# Design review: a minibinder against ribosomal RNA small subunit methyltransferase D

The starting design was a 65-residue minibinder that laid two helices against ribosomal RNA small subunit methyltransferase D from Pseudomonadota. All structures and effects on binding described here were computed, not measured.

Target sequence: MNGSGRIRVVGGNLRNSQLEVPDMPGLRPTSDRVRETLFNWLQPVIGGARCLDLYAGTGALGIEALSRGAGMATFVEREPKLAEALKANLARLKVEARVVADDAVRWLKGGGKPFDVVFMDPPFAADAWEEAARWLEEGGWLAADAWIYVESPRGAAFALPAHWLPHRQGQAGEVAYALYRRTPADPLS

Starting binder: MSREEWEEEREREREEEREWAFEQFIKRILKAIRRYLEDGGSPEEFIRNLRGVFKGYFEYLEENR

Predicted starting complex, target first:
């Protein structure tokens, strides 16, 4: 294999497609097994969903969502080299999606339209979980019944909004991952 | 819990999950319609979103029969 490695799409229309991954210090892609588990959990709700890959990195989560029938995805990635590699992978796969080359929290503060599914996998050293969750809420980025996926170090402690109800969780090595459901005021909203 | 009771509980849980998945499918259809009517979306976006909703549900059924 090449030195940078490759990540594959686990399921959906793009199954077994390869994502070229630049050699970047500190890049930590979600494992194939964790992605498979997550998208099994999301299977009843991913079709037609508006998805946000908030700390996109390689874009593996957002691309997997599109492969499994998401209606659209927006990718946010601060590092220009990663953002360009993501655009190249999307073009190679003939996938239309928005790539935002910006800091996640700075972008969230601008406000926007709601997403149905959000992948929140910040670099662990950034300790960004609480601030990202705050601005996801305050910026209007979450549908009333949105699903939020969170990756974090095992044993990490941070406060998430109380109306994000735990739905599923797991661990893989030193990574904890969890899927939350935002509690809607109107279930059809 | 006896083996029979455990197996009955497992089947009940699978049935509840299938019912929940169907409810999500209906909610996703209604949400797509609402967004099209309220947000001024294009017919092309609406059709794409509906296709995704149906695709997701039928893939769920195939993998969970």
């Amino acid at each position: 294999m090449n030195g940078s490695g490759r990540i594959r799409v686990v399921g959906g229309n793009l199954r077994n497609s390869q994502l070229e991954v630049p050699d970047m210090p500190g890049l930590r892609p979600t494992s194939d097994r964790v992605r498979e588990t997550l998208f099994n959990w999301l299977q009843p709700v991913i079709g037609g969903a508006r998805c946000l890959d908030l700390y996109a990195g390689t874009g593996a989560l957002g691309i997997e969502a599109l492969s499994r029938g998401a209606g659209m995805a927006t990718f946010v990635e601060r590092e220009p080299k990663l953002a360009e590699a993501l655009k190249a992978n999307l073009a190679r796969l003939k996938v239309e999606a928005r790539v935002v080359a910006d800091d996640a929290v700075r972008w969230l503060k601008g406000g926007g339209k709601p997403f149905d599914v959000v992948f929140m996998d910040p670099p662990f050293a950034a300790d960004a979980w609480e601030e990202a969750a705050r601005w996801l809420e305050e910026g209007g980025w979450l549908a009333a019944d949105a699903w939020i996926y969170v990756e974090s170090p095992r044993g990490a402690a941070f406060a998430l909004p109380a109306h994000w109800l735990p739905h599923r969780q797991g661990q893989a090595g030193e990574v904890a991952y969890a899927l939350y459901r935002r509690t809607p005021a109107d279930p059809l909203s | 819990m006896s083996r029979e009771e455990w197996e009955e509980e497992r089947e009940r849980e699978r049935e509840e999950e299938r019912e929940w998945a169907f409810e999500q499918f209906i909610k996703r259809i209604l949400k797509a319609i609402r967004r099209y009517l309220e947000d001024g979306g294009s017919p092309e976006e609406f059709i794409r979103n509906l296709r995704g909703v149906f695709k997701g549900y039928f893939e769920y059924l195939e993998e969970n029969r």

On binder helix 1, W20, A21 and Q24 gathered around target P44, with W20 also reaching target V45, W147 and H167. Binder R28, K31 and R35 formed salt bridges with target D116, although R35 also sat near the like charge of target R50. On helix 2, V53 rested on target G47, while E59, Y60 and E63 met target Q43.

## Mutant 1

With R35->W and V53->H, predicted binding appeared diminished relative to the starting design. The mutant could not be placed reliably, leaving only the old contacts to reason from. Tryptophan would give up the salt bridge to target D116, and histidine may have fitted poorly against target G47.

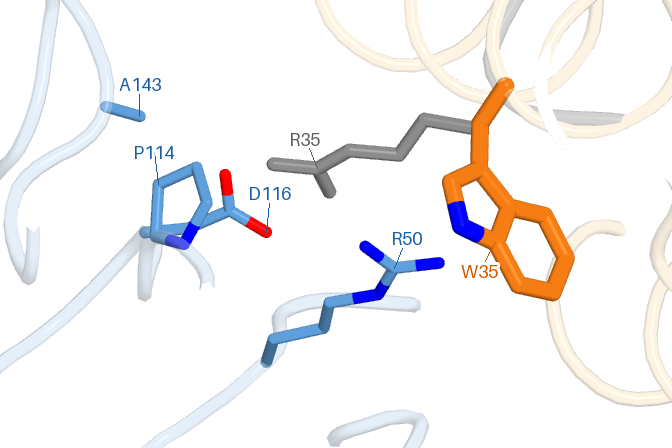
R35->W laid onto the earlier pose near target R50 and D116, with the old side chain gray, the new one orange and target residues blue. Only one of the repeated predictions is pictured each time, with dashes for its possible hydrogen bonds; the discussion ignores those that don't recur across predictions.

## Mutant 2

The swaps R35->L, E45->D, K55->H and G56->F were predicted to compromise binding. No dependable pose emerged. Binder positions 45, 55 and 56 had only grazed the target, so losing the bridge from R35 to target D116 was a plausible cause, as was added bulk near target Q43.

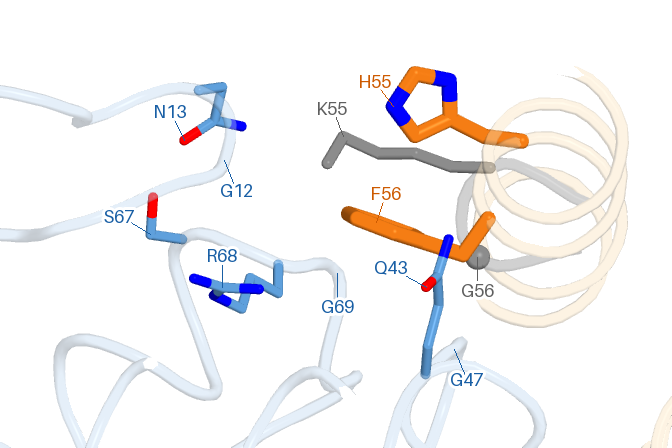
G56->F and K55->H with target N13, Q43, R68 and G69.

## Mutant 3

Carrying R35->Y, F54->T, G56->N and Y60->F, the binder improved in predicted binding and became the current lead. Y35 still lay against target R50, now without charge repulsion, and its hydroxyl offered target D116 a hydrogen bond in place of the salt bridge. N56 added a hydrogen bond to the backbone of target R68, and binder D39 came to rest on target R50.

These gains probably outweighed F60's lighter touch on target Q43 and A21's lost contact with target P44. Binder position 54 made no steady contact before or after.

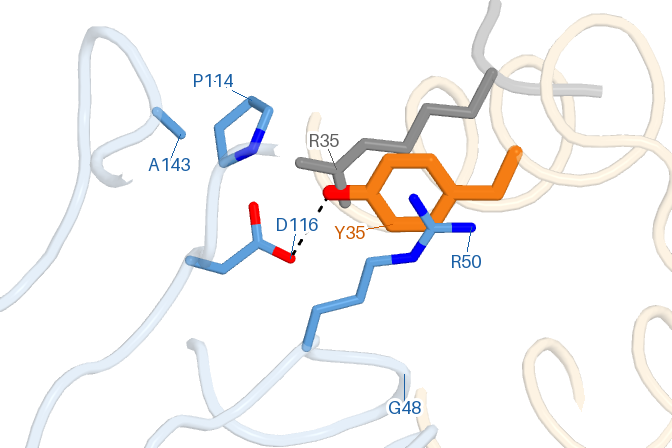
R35->Y with target G48, R50 and D116.

## Mutant 4

In the presence of F25->M and K27->G, modelled binding appeared greatly diminished. The pose was uncertain, and the old contacts did not explain the loss: F25 had only brushed target P44, and K27 had faced the like charge of target R181. Glycine may have destabilized helix 1.

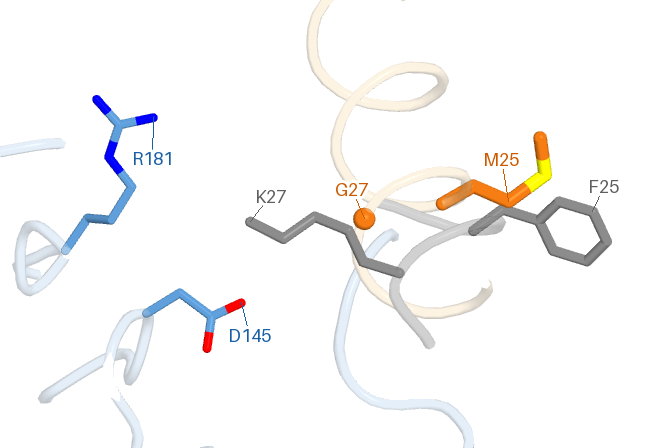
K27->G and F25->M with target D145 and R181.

## Mutant 5

Making W20->F and E63->R was predicted to improve binding, and both swaps were carried forward. The smaller F20 ring kept the hydrophobic contacts with target P44 and W147 but dropped target H167. R63, like the glutamate before it, only skimmed target Q43. Binder K27 was no longer close to target R181, which may have eased repulsion, but the contacts offered no clear explanation.

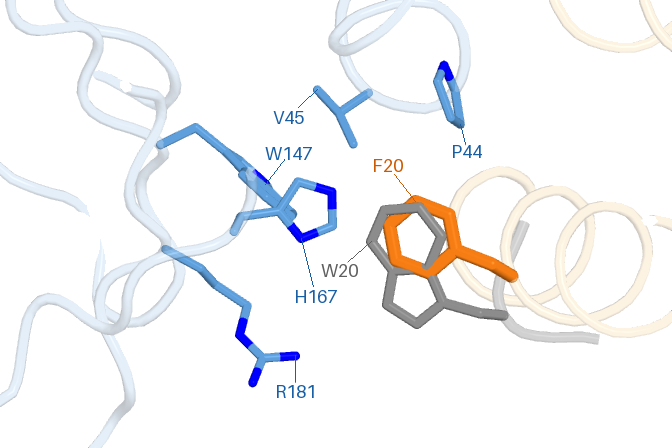
W20->F with target P44, V45, W147 and H167.

## Mutant 6

Carrying R28->Q, R48->K, N56->R and R63->K, the binder was severely impaired in predicted binding against the current lead. Its placement was unresolved. R48 and R63 had been marginal, whereas R28 had bonded to target G47 and D116, and N56 to target Q43 and R68. The swaps at 28 and 56 were therefore the likelier causes.

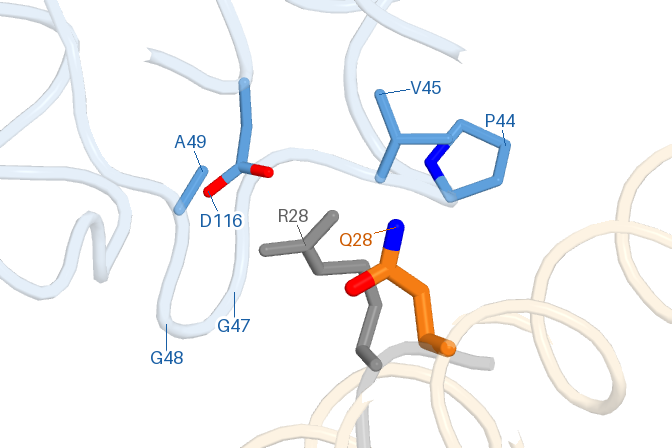
R28->Q with target V45, G47, A49 and D116.

## Mutant 7

With Y35->F, N49->S, N56->R and R63->Q, computed binding appeared sharply diminished, and no trustworthy pose remained. Phenylalanine lacked the hydroxyl that had bonded to target D116, and serine shortened a side chain resting on target G48. N56->R had now featured in two large losses, suggesting that a long cation fitted poorly beside target R68.

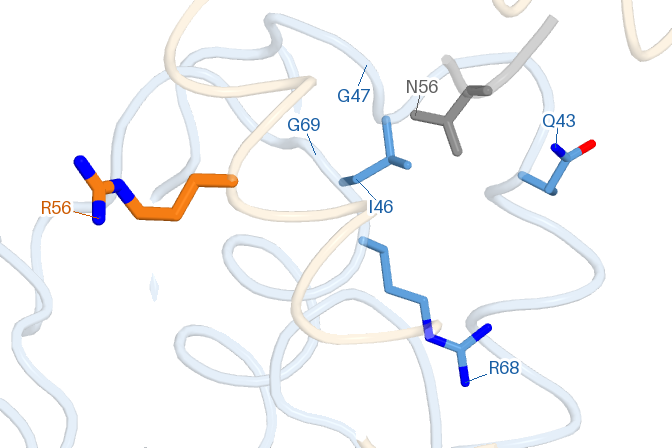
N56->R laid onto the earlier pose near target Q43, R68 and G69.

## Mutant 8

Together, R28->Q and G52->D were predicted to improve binding, and this mutant became the current lead. Q28 gave up the salt bridge to target D116 but hydrogen-bonded to the backbone of both target V45 and G47, a good use of an amide against an exposed loop. D52 settled against target G69, which glycine had scarcely reached.

Binder A21 regained target P44, while K27 traded a salt bridge with target D145 for proximity to target R181, and K55 lost a hydrogen bond to target N13. R28->Q alone was thus unlikely to explain mutant 6.

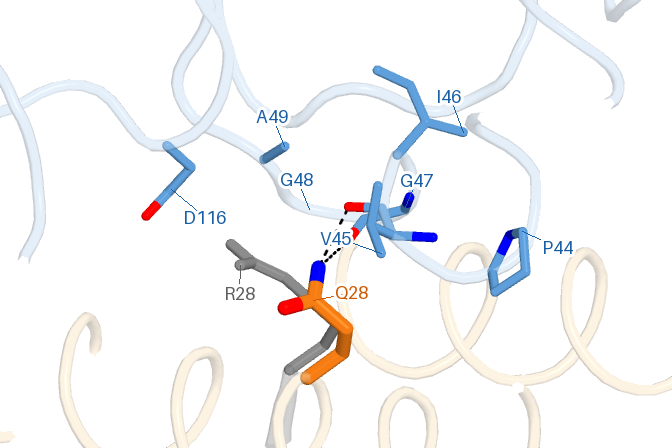
R28->Q with target V45, I46, G47 and D116.

## Mutant 9

Carrying Q24->D and Y35->L, the binder was heavily impaired in modelled binding. No clear binding arrangement was found. Aspartate would put a charge against the nonpolar target P44 and V45, and leucine could not hydrogen-bond to target D116. Either could have been responsible.

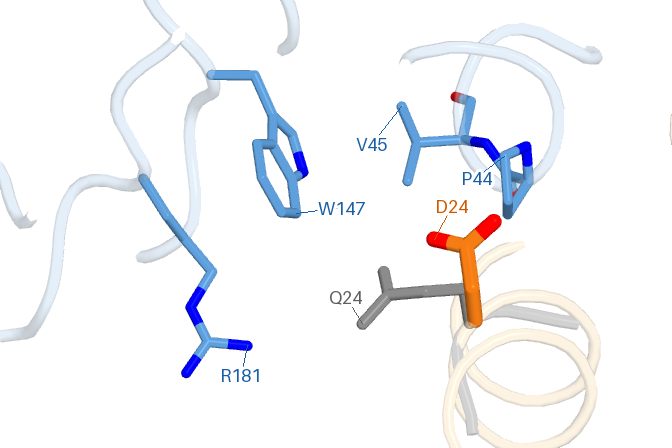
Q24->D laid onto the earlier pose near target P44, V45 and W147.

## Mutant 10

In the presence of K31->Q and F60->W, predicted binding appeared much weaker, and the complex was poorly defined. Neutral glutamine could not keep K31's salt bridges to target D116 and D145. Tryptophan may also have been too large for the spot where F60 lay on target Q43 and P44.

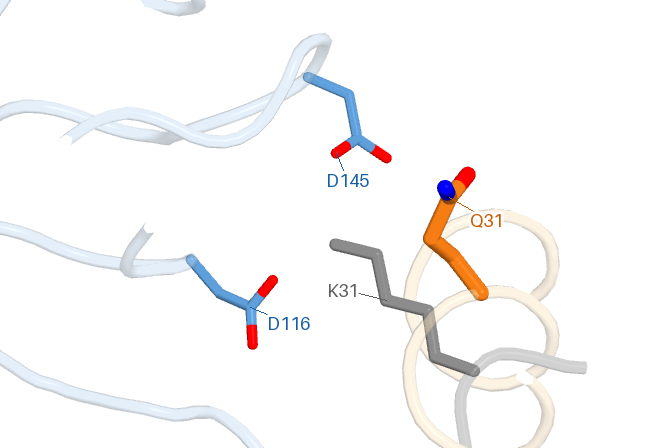
K31->Q laid onto the earlier pose near target D116 and D145.

## Mutant 11

The swaps E59->K and F60->W were expected to compromise binding severely. Again the pose was unreliable. E59 had made only glancing contact with target Q43, so suspicion fell on the recurring tryptophan, although the charge reversal could not be excluded.

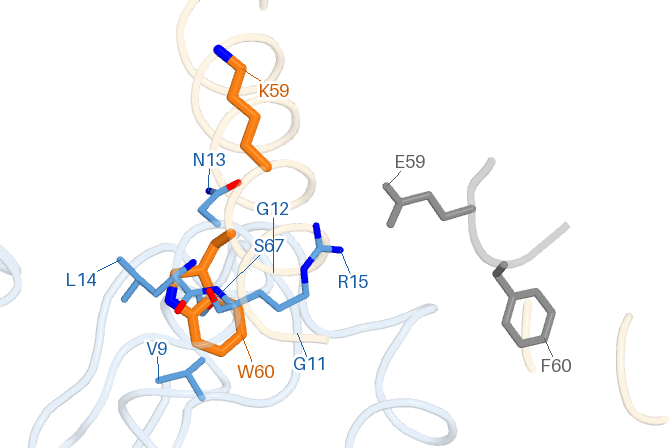
F60->W and E59->K laid onto the earlier pose, with target N13, L14, R15 and S67.

## Mutant 12

Carrying Q28->E and D39->Y, the binder fell far below the current lead in predicted binding and could not be positioned with confidence. Glutamate lacked glutamine's ability to donate hydrogen bonds, which probably mattered at the backbone of target V45 and G47. Tyrosine would also remove the salt bridge that D39 by then made with target R50.

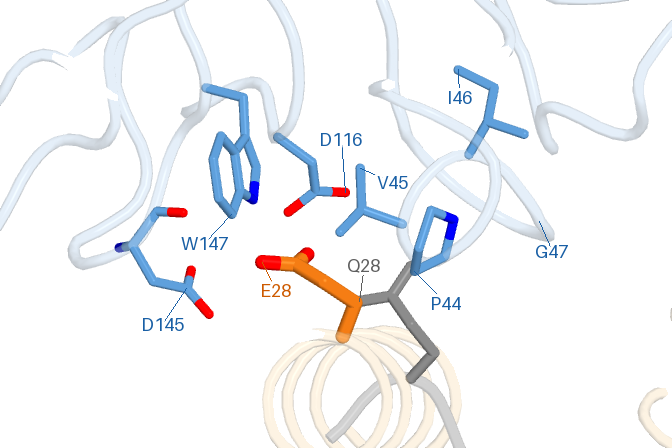
Q28->E laid onto the earlier pose near target V45, G47 and D116.

## Mutant 13

With K31->Q, Y35->D, D52->N and N56->D, modelled binding appeared greatly diminished. There was no credible pose to inspect. The first two swaps removed a positive charge and added a negative one near target D116, plausibly causing repulsion. D56 also lacked the amide that had bonded to the backbone of target R68.

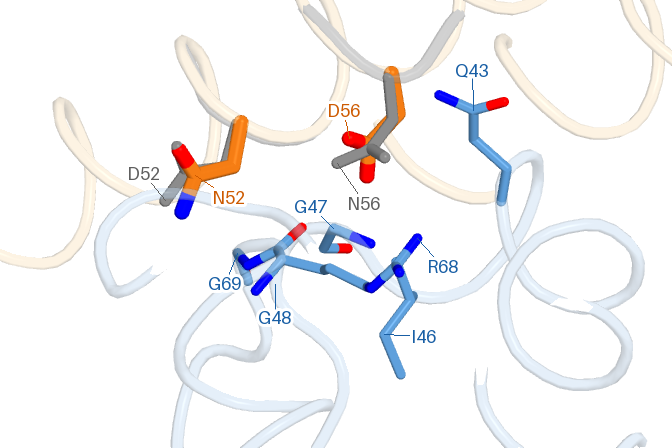
N56->D and D52->N laid onto the earlier pose near target Q43, R68 and G69.

## Mutant 14

Making Q24->M, G41->D, V53->I and L61->Q was predicted to improve binding, and the mutant took over as the current lead. D41, in the binder's loop, formed a new salt bridge with target R50, against which binder D39 now also packed. M24 kept the contacts with target P44 and V45, and I53 the contact with target G47, each offering more nonpolar surface. Binder position 61 stayed off the interface. Both charge pairing and packing may have helped.

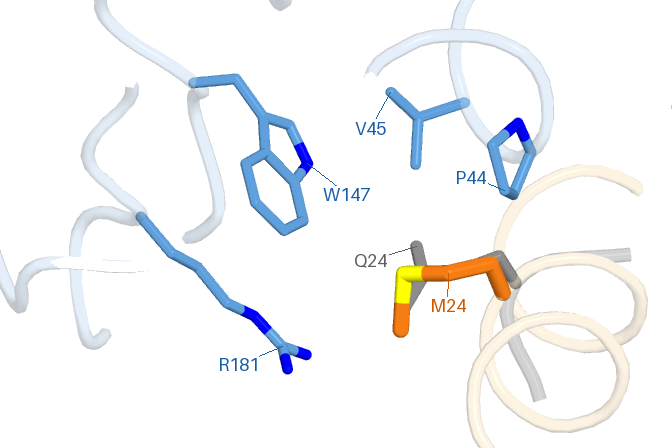
Q24->M with target P44, V45 and W147.

## Mutant 15

Carrying Q28->E, Y35->K, R48->Q and I53->N, the binder was strongly impaired in computed binding, with no settled pose. E28 again removed a hydrogen-bond donor, K35 would restore a positive charge beside target R50, and N53 would put a polar group on target G47. R48 had hardly engaged target G71 and probably mattered less.

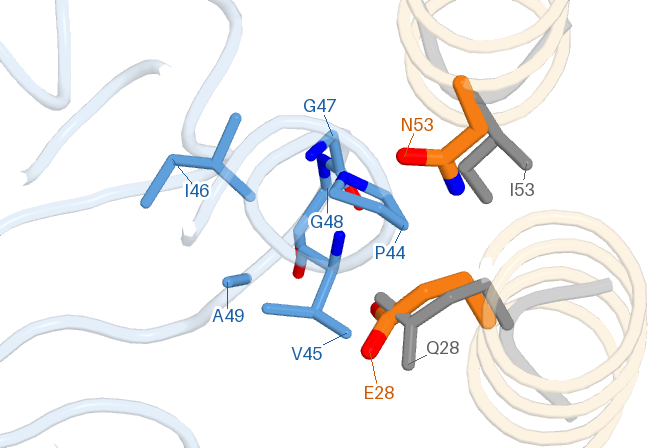
Q28->E and I53->N laid onto the earlier pose near target V45, G47 and G48.

## Mutant 16

In the presence of A21->S, K31->G, D39->Y and K55->L, predicted binding appeared far weaker. The binder's position was left in doubt. Likely costs were the salt bridges from K31 to target D116 and D145 and from D39 to target R50, along with another glycine placed within helix 1.

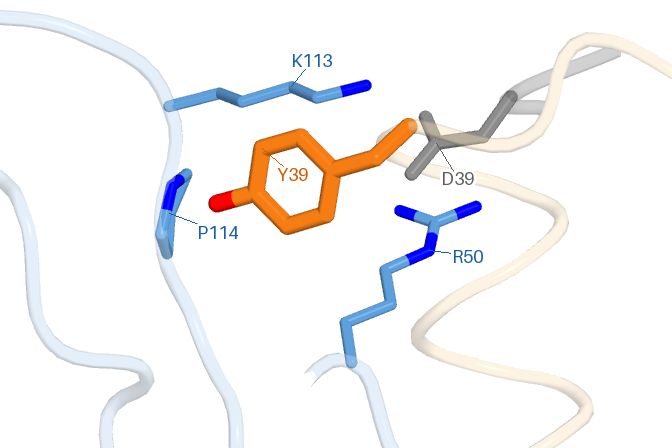
D39->Y laid onto the earlier pose near target R50, K113 and P114.

## Mutant 17

The swaps D52->E and I53->M were predicted to leave binding essentially untouched, and the current lead was kept. E52 still lay on target G69 and M53 on target G47, suggesting room for longer side chains of similar character. Binder K55 regained its hydrogen bond to target N13 without evident net benefit.

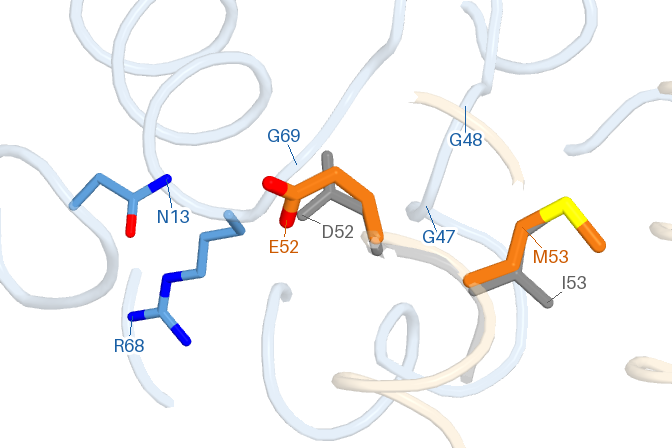
D52->E and I53->M with target N13, G47 and G69.

## The final design and what the target favored

Mutant 14 was the best design, with far better predicted binding than the start and a confidently modelled interface. It combined the swaps of mutants 3, 5, 8 and 14.

Final binder: MSREEWEEEREREREEEREFAFEMFIKQILKAIRYYLEDGDSPEEFIRNLRDITKNYFEFQERNR

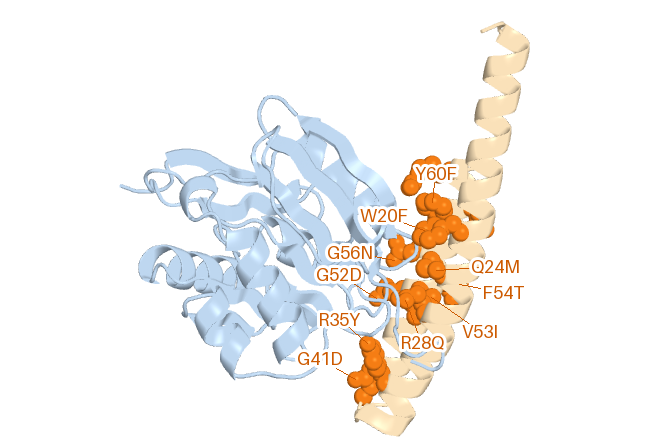
The final complex, with the target pale blue, the binder pale orange and side chains that differ from the start as orange spheres.

No swap was tested alone, so each preference is an inference. On binder helix 1, the predictions favored nonpolar F20 and M24 over the patch around target P44, a neutral amide at 28 for the backbone of target V45 and G47, and lysine at 31 for target D116 and D145. Tyrosine at 35 could both lie on target R50 and bond to target D116, while aspartates at 39 and in the loop at 41 paired with that arginine. Binder E17 and E23, never varied, formed salt bridges with target R168 and R181, respectively.

On helix 2, the predictions favored an acidic residue at 52 against target G69, a nonpolar one at 53 against target G47, asparagine at 56 for the backbone of target R68, and phenylalanine at 60 on target Q43 and P44. Binder R63 completed this edge with hydrogen bonds to target N40 and Q43.

The predictions disfavored binders with acids at 24 or 28, glycine within helix 1, polar residues at 53, a charge at 56, tryptophan at 60, or any tested replacement of K31, Y35 or D39.